# Fitting a nanobody to ribosomal protein uL18

How do you grip a surface that offers a few greasy side chains, some exposed backbone and a scattering of acidic groups? The greasy parts need close cover, while any polar group taken out of water needs a new partner. That is our problem at this site on uL18, a protein of the large ribosomal subunit, here from Actinomycetota.

Our target sequence: MVMKTKNPRIKRKIRIRKKIYGTATKPRLAVFKSNKNIYVQAIDDLGQSTIATASTLSSELKNQNLTVEISKKVGEKLGEALNEIGVKEAVFDRGGYIYHGRVQAVAEGIREKGIKF

Our starting nanobody: DVQLQESGGGLVQAGGSLRLSCAASGSLSSFFATGWWRQAPGKEREFVARINSRGTTVLADSVKGRFTISIDSAENTLALQMNRLKPEDTAVYYCFALDYRSYWGQGTQVTVSS

Folding the sequences together gives this model.
Amino acid sequence: MVMKTKNPRIKRKIRIRKKIYGTATKPRLAVFKSNKNIYVQAIDDLGQSTIATASTLSSELKNQNLTVEISKKVGEKLGEALNEIGVKEAVFDRGGYIYHGRVQAVAEGIREKGIKF
Amino acid sequence: DVQLQESGGGLVQAGGSLRLSCAASGSLSSFFATGWWRQAPGKEREFVARINSRGTTVLADSVKGRFTISIDSAENTLALQMNRLKPEDTAVYYCFALDYRSYWGQGTQVTVSS
């Protein structure tokens, strides 16, 4: 068997091991949170690039306590960005976090902007 | 603040070609995505094409095979090559760029006569 180059193997390994992966047309929505901030990125794993991002570091949300309501606004901002680049579908990656509270609020905010996942 | 300026629109007969350009005041390679939307009179805006910082392109189904999007790094311009134009391609074409904020040009008119 002729072994393929690293690109084909990398693509297969991503699909097999993660079970969640993003493409340019259906990006992966990855959430990261800290004590004071929450971040979400839309990621094209096959193209190895971020195509949109939102966080509590925006000027509108800066210096506010991190709450479920602020987290939902972060989700709404990402959904707006996705609409502006013509993305309609995504795959949500809760990143090992439990799907509750602030992480769920981010997802709900994105969905309210019409992104299907 | 980033400024985007479209050029290259005009009147063309069906079956013809046009090349739209979008000049940016900042480096186009620094955006997550750049691309084109269009809006015909009385219709909602319609996504046309985008290109990301790694060169991956996405085109709307309605223009696949006819339009090509590219970045000219030397001139720092985004281009949309439009071939085999149809009357239904008639619209104002808007350049956009996305980083943490979105930026839009003022639009350039493309009119395709039958």
């Amino acid at each position: 068997m002729v072994m393929k180059t690293k690109n084909p193997r990398i693509k297969r390994k991503i699909r097999i091991r993660k079970k969640i992966y993003g493409t340019a047309t259906k990006p992966r929505l990855a959430v990261f949170k800290s004590n004071k901030n929450i971040y979400v990125q839309a990621i094209d794993d096959l193209g190895q690039s971020t195509i949109a991002t939102a966080s509590t570091l925006s000027s509108e949300l800066k210096n506010q306590n991190l709450t479920v309501e602020i987290s939902k606004k972060v989700g709404e901002k990402l959904g707006e960005a996705l609409n502006e680049i013509g993305v309609k579908e995504a795959v949500f990656d809760r990143g090992g976090y439990i799907y509750h509270g602030r992480v769920q609020a981010v997802a709900e905010g994105i969905r309210e902007k019409g992104i299907k996942f | 603040d980033v400024q985007l300026q479209e050029s290259g629109g005009g009147l063309v007969q069906a079956g013809g070609s046009l090349r739209l350009s979008c000049a940016a005041s900042g480096s186009l390679s620094s955006f997550f995505a750049t691309g084109w939307w269009r809006q015909a009179p009385g219709k909602e805006r319609e996504f046309v094409a985008r290109i990301n910082s790694r060169g991956t392109t996405v085109l709307a189904d309605s223009v696949k095979g006819r339009f090509t999007i590219s970045i000219d790094s030397a001139e720092n311009t985004l281009a949309l090559q439009m071939n085999r134009l149809k009357p239904e391609d008639t619209a104002v074409y808007y350049c956009f760029a996305l980083d943490y904020r979105s930026y839009w040009g003022q639009g350039t008119q493309v009119t395709v006569s039958s």

The site includes the target's strand S49 to T53, a helix carrying A81, E84 and I85, and loops around A24 and G86. We number sequentially along each chain, without an antibody scheme. All the structures and binding effects here are computed, and none is measured. Each step mutates the best design so far, which we call the working design.

## A33G+R50K+S102T

We begin with three conservative mutations. Binder A33, in CDR1, grazes target I85. R50, in CDR2, hydrogen-bonds to the backbone of target A24 and I85, and S102, in CDR3, to target E84.

The variant scores far below the starting design, and the model cannot place it reliably. With three changes at once, we cannot assign blame.

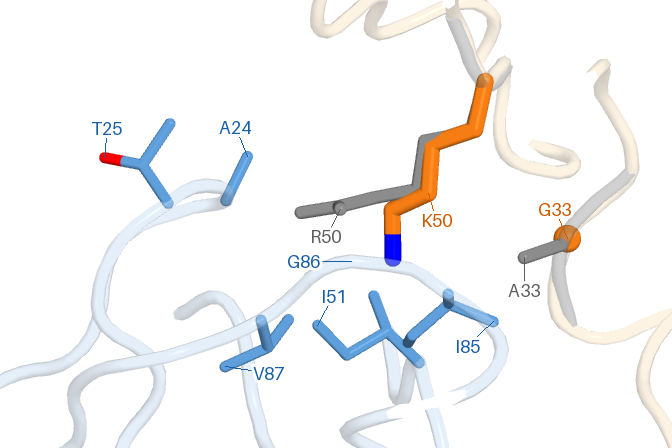
R50K and A33G, laid onto the earlier pose near target A24 and I85, with old side chains gray, new ones orange and target residues blue. Dashes in these pictures mark polar contacts in a single prediction; the discussion ignores those that don't recur across predictions.

## F32I+R54A+Y100W

Now consider the target strand. The binder's F32, in CDR1, lies along target T50 through T53, while R54 touches target S49 and Y100 touches target T53.

By the model, this version is far less likely to bind. No dependable pose emerges. Smaller side chains at 32 and 54 may uncover the strand, though the bulky tryptophan could also interfere.

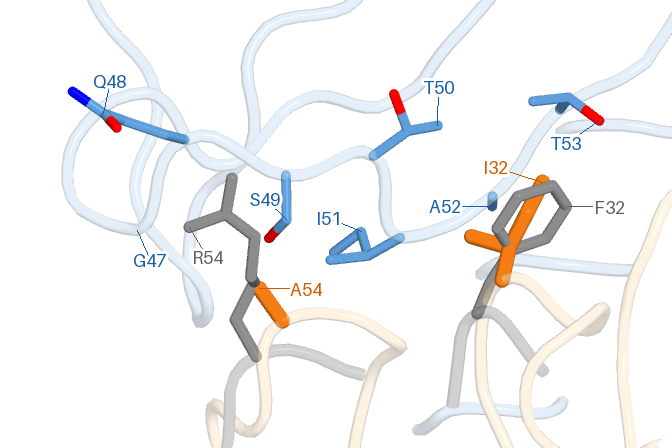
F32I and R54A beside target residues G47 to T53.

## V58L

Binder V58, in CDR2, rests against the target loop at A24 and T25. Leucine adds just one carbon.

The result falls far below the working design, with no clear placement on the target. We can infer that this spot suits compact, beta-branched valine better than a longer side chain.

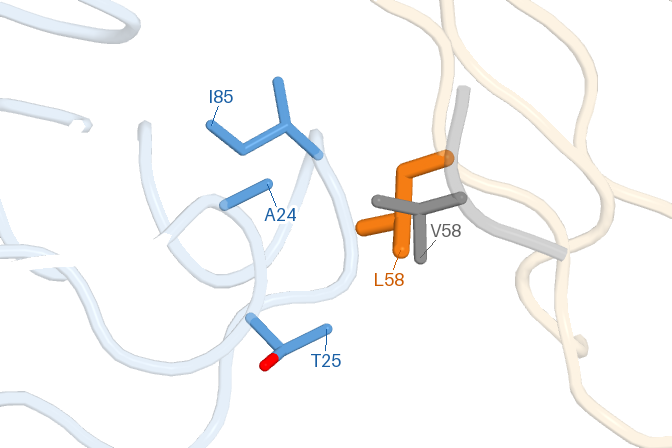
V58L near target A24, T25 and I85.

## F32Y+R50I+S102T

Here binder F32, on the target strand, gains a hydroxyl. Isoleucine replaces R50, which bonds to the target backbone, and threonine replaces S102, the partner of target E84.

Predicted binding becomes much less likely, and the pose is uncertain. Isoleucine's side chain cannot donate arginine's hydrogen bonds, which is one plausible cause.

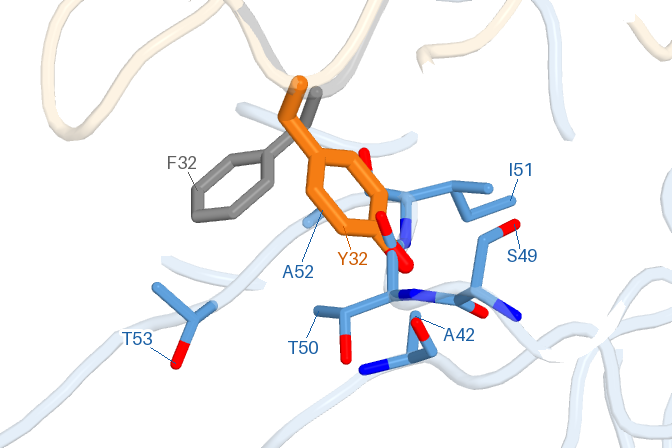
F32Y, laid onto the earlier pose beside target S49 to T53.

## R50E+N52S+L98A

This step makes the backbone-binding R50 acidic. It also shortens binder N52, which hydrogen-bonds to target S49, and L98, which reaches from CDR3 to target A52, A81 and I85.

The combination scores far below the working design, still our starting sequence. We have no trustworthy pose to inspect, but glutamate is a poor partner for backbone carbonyls, and alanine probably leaves a hydrophobic gap.

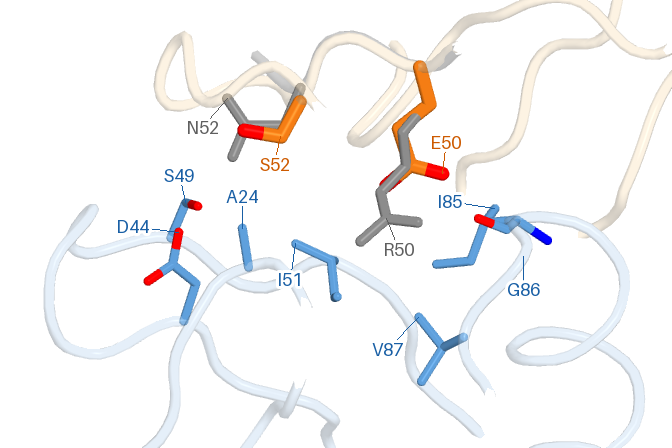
R50E and N52S, laid onto the earlier pose near target A24, S49 and I85.

## L98Y

Take that same binder leucine, lying among target A52, A81 and I85, and make it tyrosine.

This variant is more likely to bind, by the model, and becomes the working design. Y98 keeps those contacts and adds a hydrogen bond to the backbone of target T53. Elsewhere, binder A33 settles against target I85 and W37 against target G86, while W104 loses touch with target E84. The likely advantage is that one side chain both covers a greasy patch and satisfies the neighboring backbone.

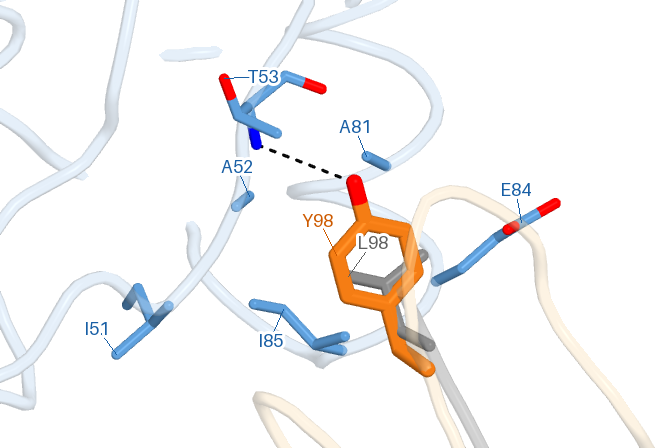
L98Y among target A52, T53, A81 and I85.

## S102T

Binder S102 hydrogen-bonds to target E84. Threonine retains the hydroxyl and adds a methyl group.

The mutation scores above the working design, so we carry it forward with Y98. T102 keeps the bond and also packs against E84, which may explain the gain, although binder W37 loses its contact with target G86. Notice that this mutation sat inside two losing combinations, where its companions hid any benefit.

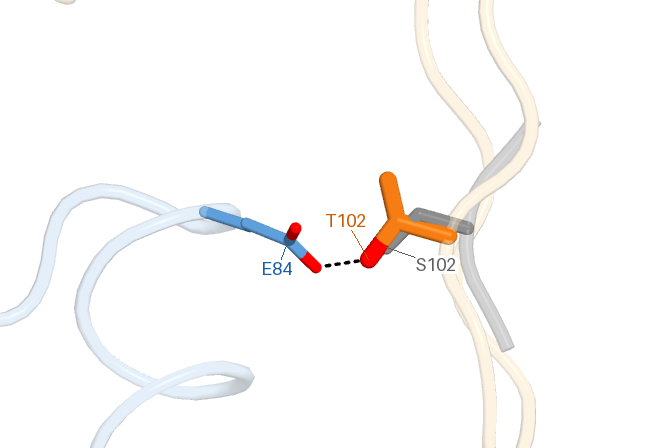
S102T beside target E84.

## S29L

Next, leucine replaces binder S29, a CDR1 residue with no lasting target contact.

The variant scores about level with the working design, and we keep serine. Leucine finds no steady partner either, which probably explains the indifference. Contacts from binder A33 to target I85 and from R54 to target S49 lapse without evident cost.

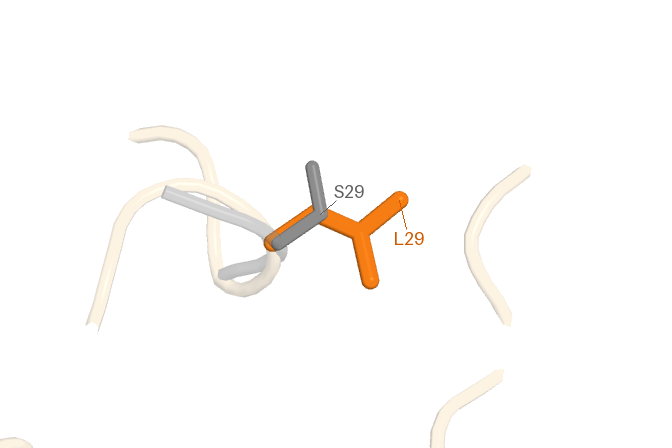
S29L, with no target residue close enough to draw.

## N52R+R54T+T102R

Now we move positive charge around. Binder N52 and R54 both meet target S49, while T102 bonds to and presses against target E84.

The model finds binding far less likely and offers no convincing pose. You might expect arginine to pair with E84, but charges need suitable geometry, and long side chains may not fit where short ones made the bonds.

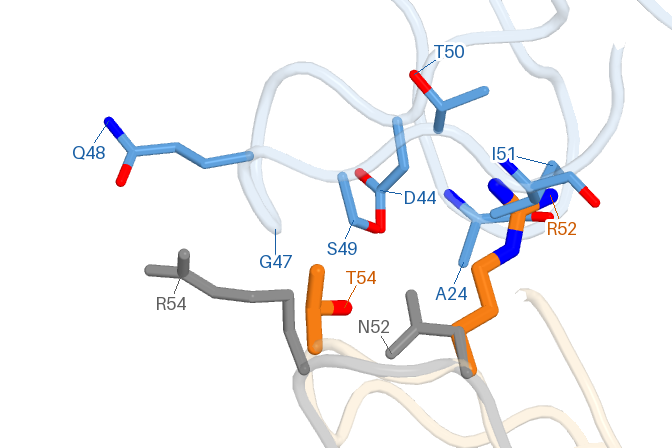
N52R and R54T, laid onto the earlier pose near target D44 and S49.

## R54Y+V58L+Y98L

Binder R54, beside target S49, becomes aromatic, and V58 lengthens against target A24 and T25. Y98, which bridges the target's helix and strand, reverts to leucine.

This scores far below the working design and cannot be placed with confidence. That fits what we have seen, since V58L hurt alone and leucine was the poorer residue at 98. The effect of R54Y stays unknown.

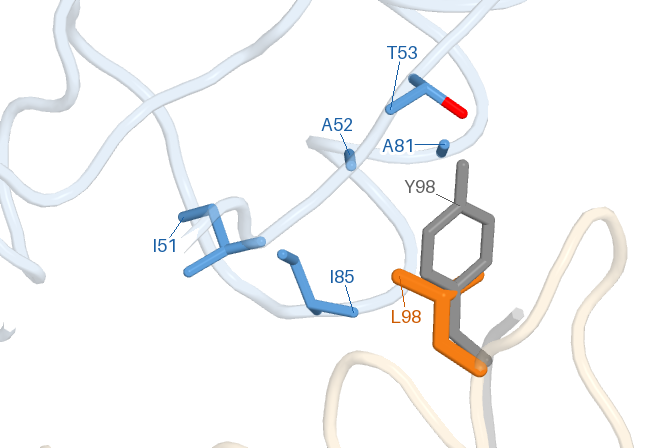
Y98L near target A52, T53, A81 and I85.

## R50K

In the working design, R50 hydrogen-bonds to the backbone of target A24, I85 and G86, and leans on I85. Lysine preserves its charge.

By the model, the variant is much less likely to bind, and it has no settled pose. Positive charge alone seems insufficient. Arginine's broad guanidinium can probably span backbone carbonyls that lysine's single amine cannot, and the losing combinations with isoleucine and glutamate fit that reading.

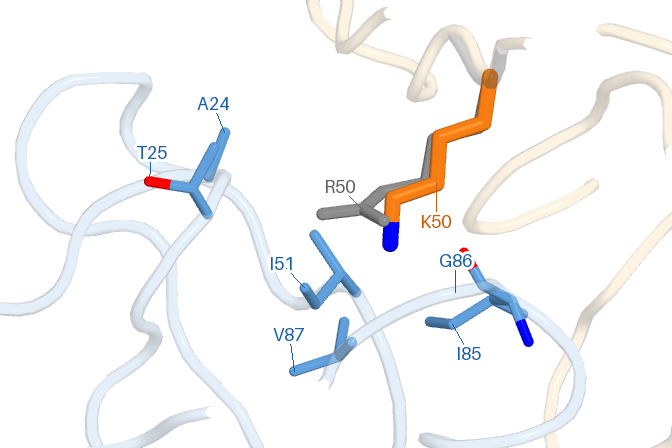
R50K, laid onto the earlier pose near target A24, I85 and G86.

## Y98F

Binder Y98 covers target A52, A81 and I85 and bonds to the backbone of T53. Phenylalanine removes only its hydroxyl.

The variant lands far below the working design, without a reliable pose. Losing the hydrogen bond is probably only part of the story, because leucine lacked it too and held a pose in the starting design. Perhaps a large ring fits here only when a hydroxyl anchors it.

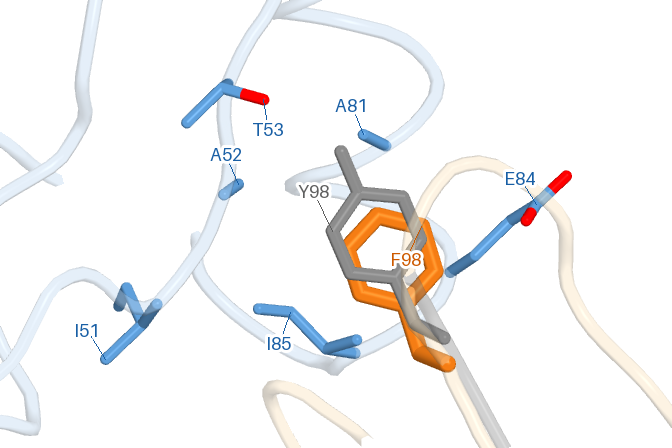
Y98F near target A52, T53, A81 and I85.

## S53N

Back in CDR2, binder S53 only brushes target S49. Asparagine offers a longer polar side chain.

The predicted chance of binding is essentially unchanged, and serine stays. N53 still just skims S49, and binder A33 slips off target I85. This position appears peripheral.

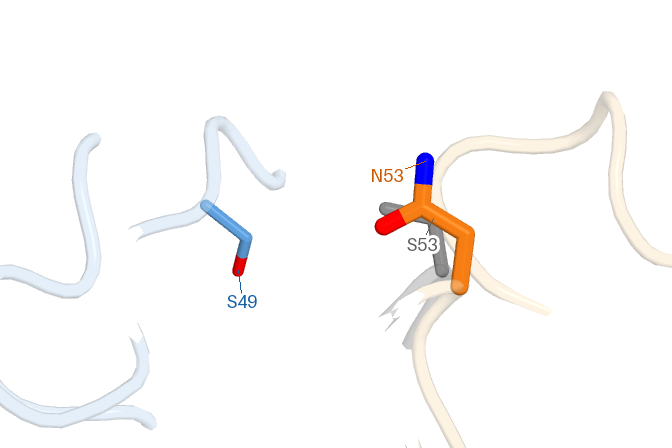
S53N beside target S49.

## F96Y+Y98G+Y100T

Three aromatic residues of CDR3 change together. Binder F96 touches target I85, Y98 spans the target's helix and strand, and Y100 touches target T53.

This design scores far below the working design, and its placement is unresolved. Glycine removes the entire side chain at 98, making it a natural suspect, though the other mutations may contribute.

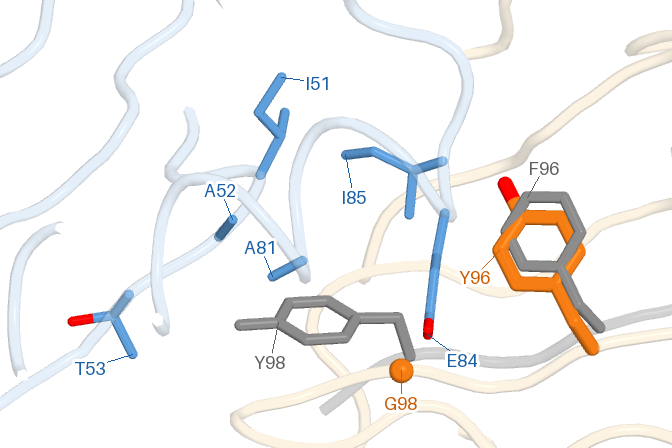
Y98G and F96Y near target A52, A81 and I85.

## Y98N

Suppose binder position 98 keeps a polar tip but loses its ring. Asparagine replaces the tyrosine that contacts target A52, T53, A81 and I85.

The model rates this less likely to bind. A pose survives, but N98 retains only the contact with target I85, and binder A33 loses its own contact there. Asparagine is presumably too short to reach the strand. The contacts do not explain why it suffers less than phenylalanine.

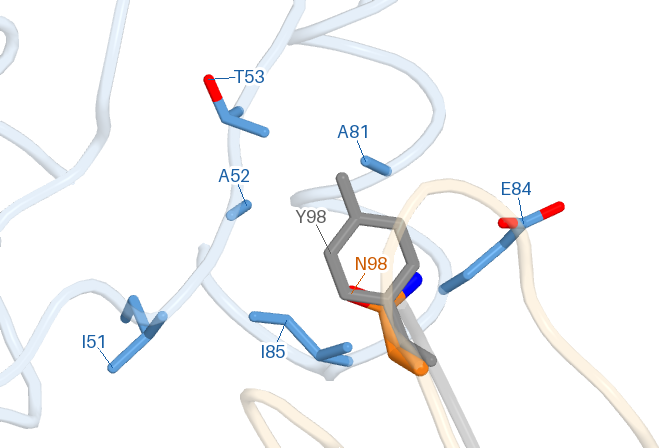
Y98N near target A52, T53 and I85.

## A33V+N52D+Y100E

Here each CDR gets a mutation. Binder A33, against target I85, grows to valine. N52, bonded to target S49, and Y100, resting on target T53, both become acidic.

Together they score above the working design, and all three are carried forward. V33 now reaches target I51 as well as I85. D52 keeps the bond to S49, despite sitting near the like charge of target D44, and E100 still rests on T53. Better hydrophobic filling by valine is a reasonable guess, but no variant isolates it.

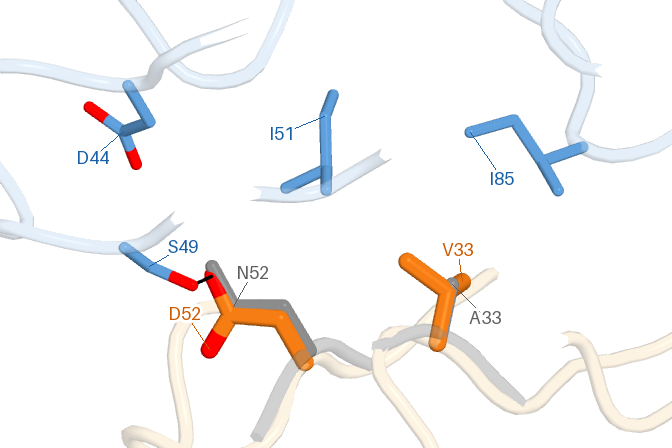
N52D and A33V near target D44, S49, I51 and I85.

## V33P+S53F+Y98I

Proline replaces binder V33, which touches target I51 and I85. Phenylalanine replaces S53, now without a steady contact, and isoleucine replaces Y98 between the target's helix and strand.

This variant is far less likely to bind, by the model. P33 loses target I51, F53 finds no partner, and I98 merely grazes target E84 and I85. Binder R50 gains packing on I85 but loses its bond to target G86, and E100 leaves target T53. The likely trouble is a loosened hold on the strand, though we cannot divide the blame.

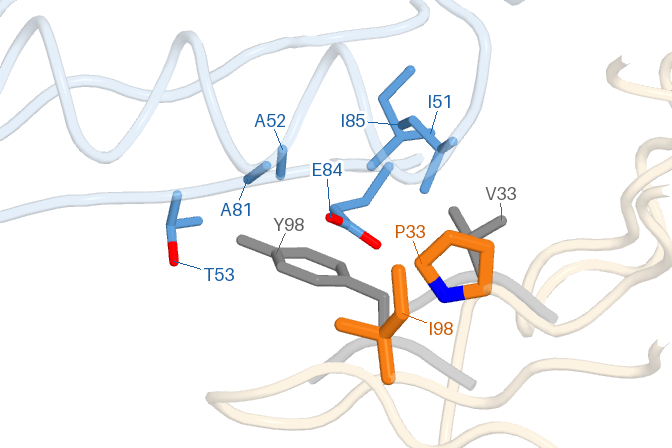
Y98I and V33P near target I51, T53, E84 and I85.

## A33V+N52D+L98Y+Y100E+S102T

These five mutations make up our best design. It scores far above the start, and its interface is predicted with confidence.

Its sequence: DVQLQESGGGLVQAGGSLRLSCAASGSLSSFFVTGWWRQAPGKEREFVARIDSRGTTVLADSVKGRFTISIDSAENTLALQMNRLKPEDTAVYYCFAYDERTYWGQGTQVTVSS

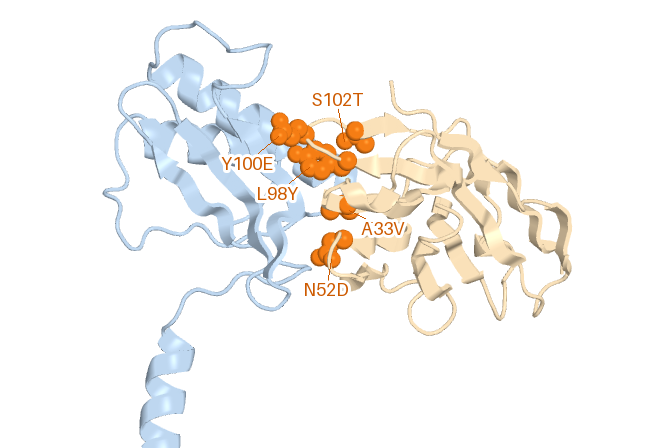
The final complex, with the target pale blue, the binder pale orange and the side chains that differ from the start as orange spheres.

So what does this target want from a binder? The predictions favor hydrophobic cover around target I85, secured by hydrogen bonds to the target backbone. The clearest preferences are arginine at binder position 50, reaching the backbone of target A24, I85 and G86, and tyrosine at 98, covering the greasy patch while bonding to target T53. Compact valine is favored at binder 58, and threonine at 102 beside target E84.

Around these, binder V33, F47 and F96 close on target I85, F32 covers the strand, D52 bonds to target S49, and framework W37 and W104 meet target E84, although none is tested alone. Binder positions 29 and 53 seem to offer little.

The predictions argue against lysine at binder 50, leucine at 58, and removing either the ring or the hydroxyl at 98. On this surface, even a conservative mutation can cost the modelled pose.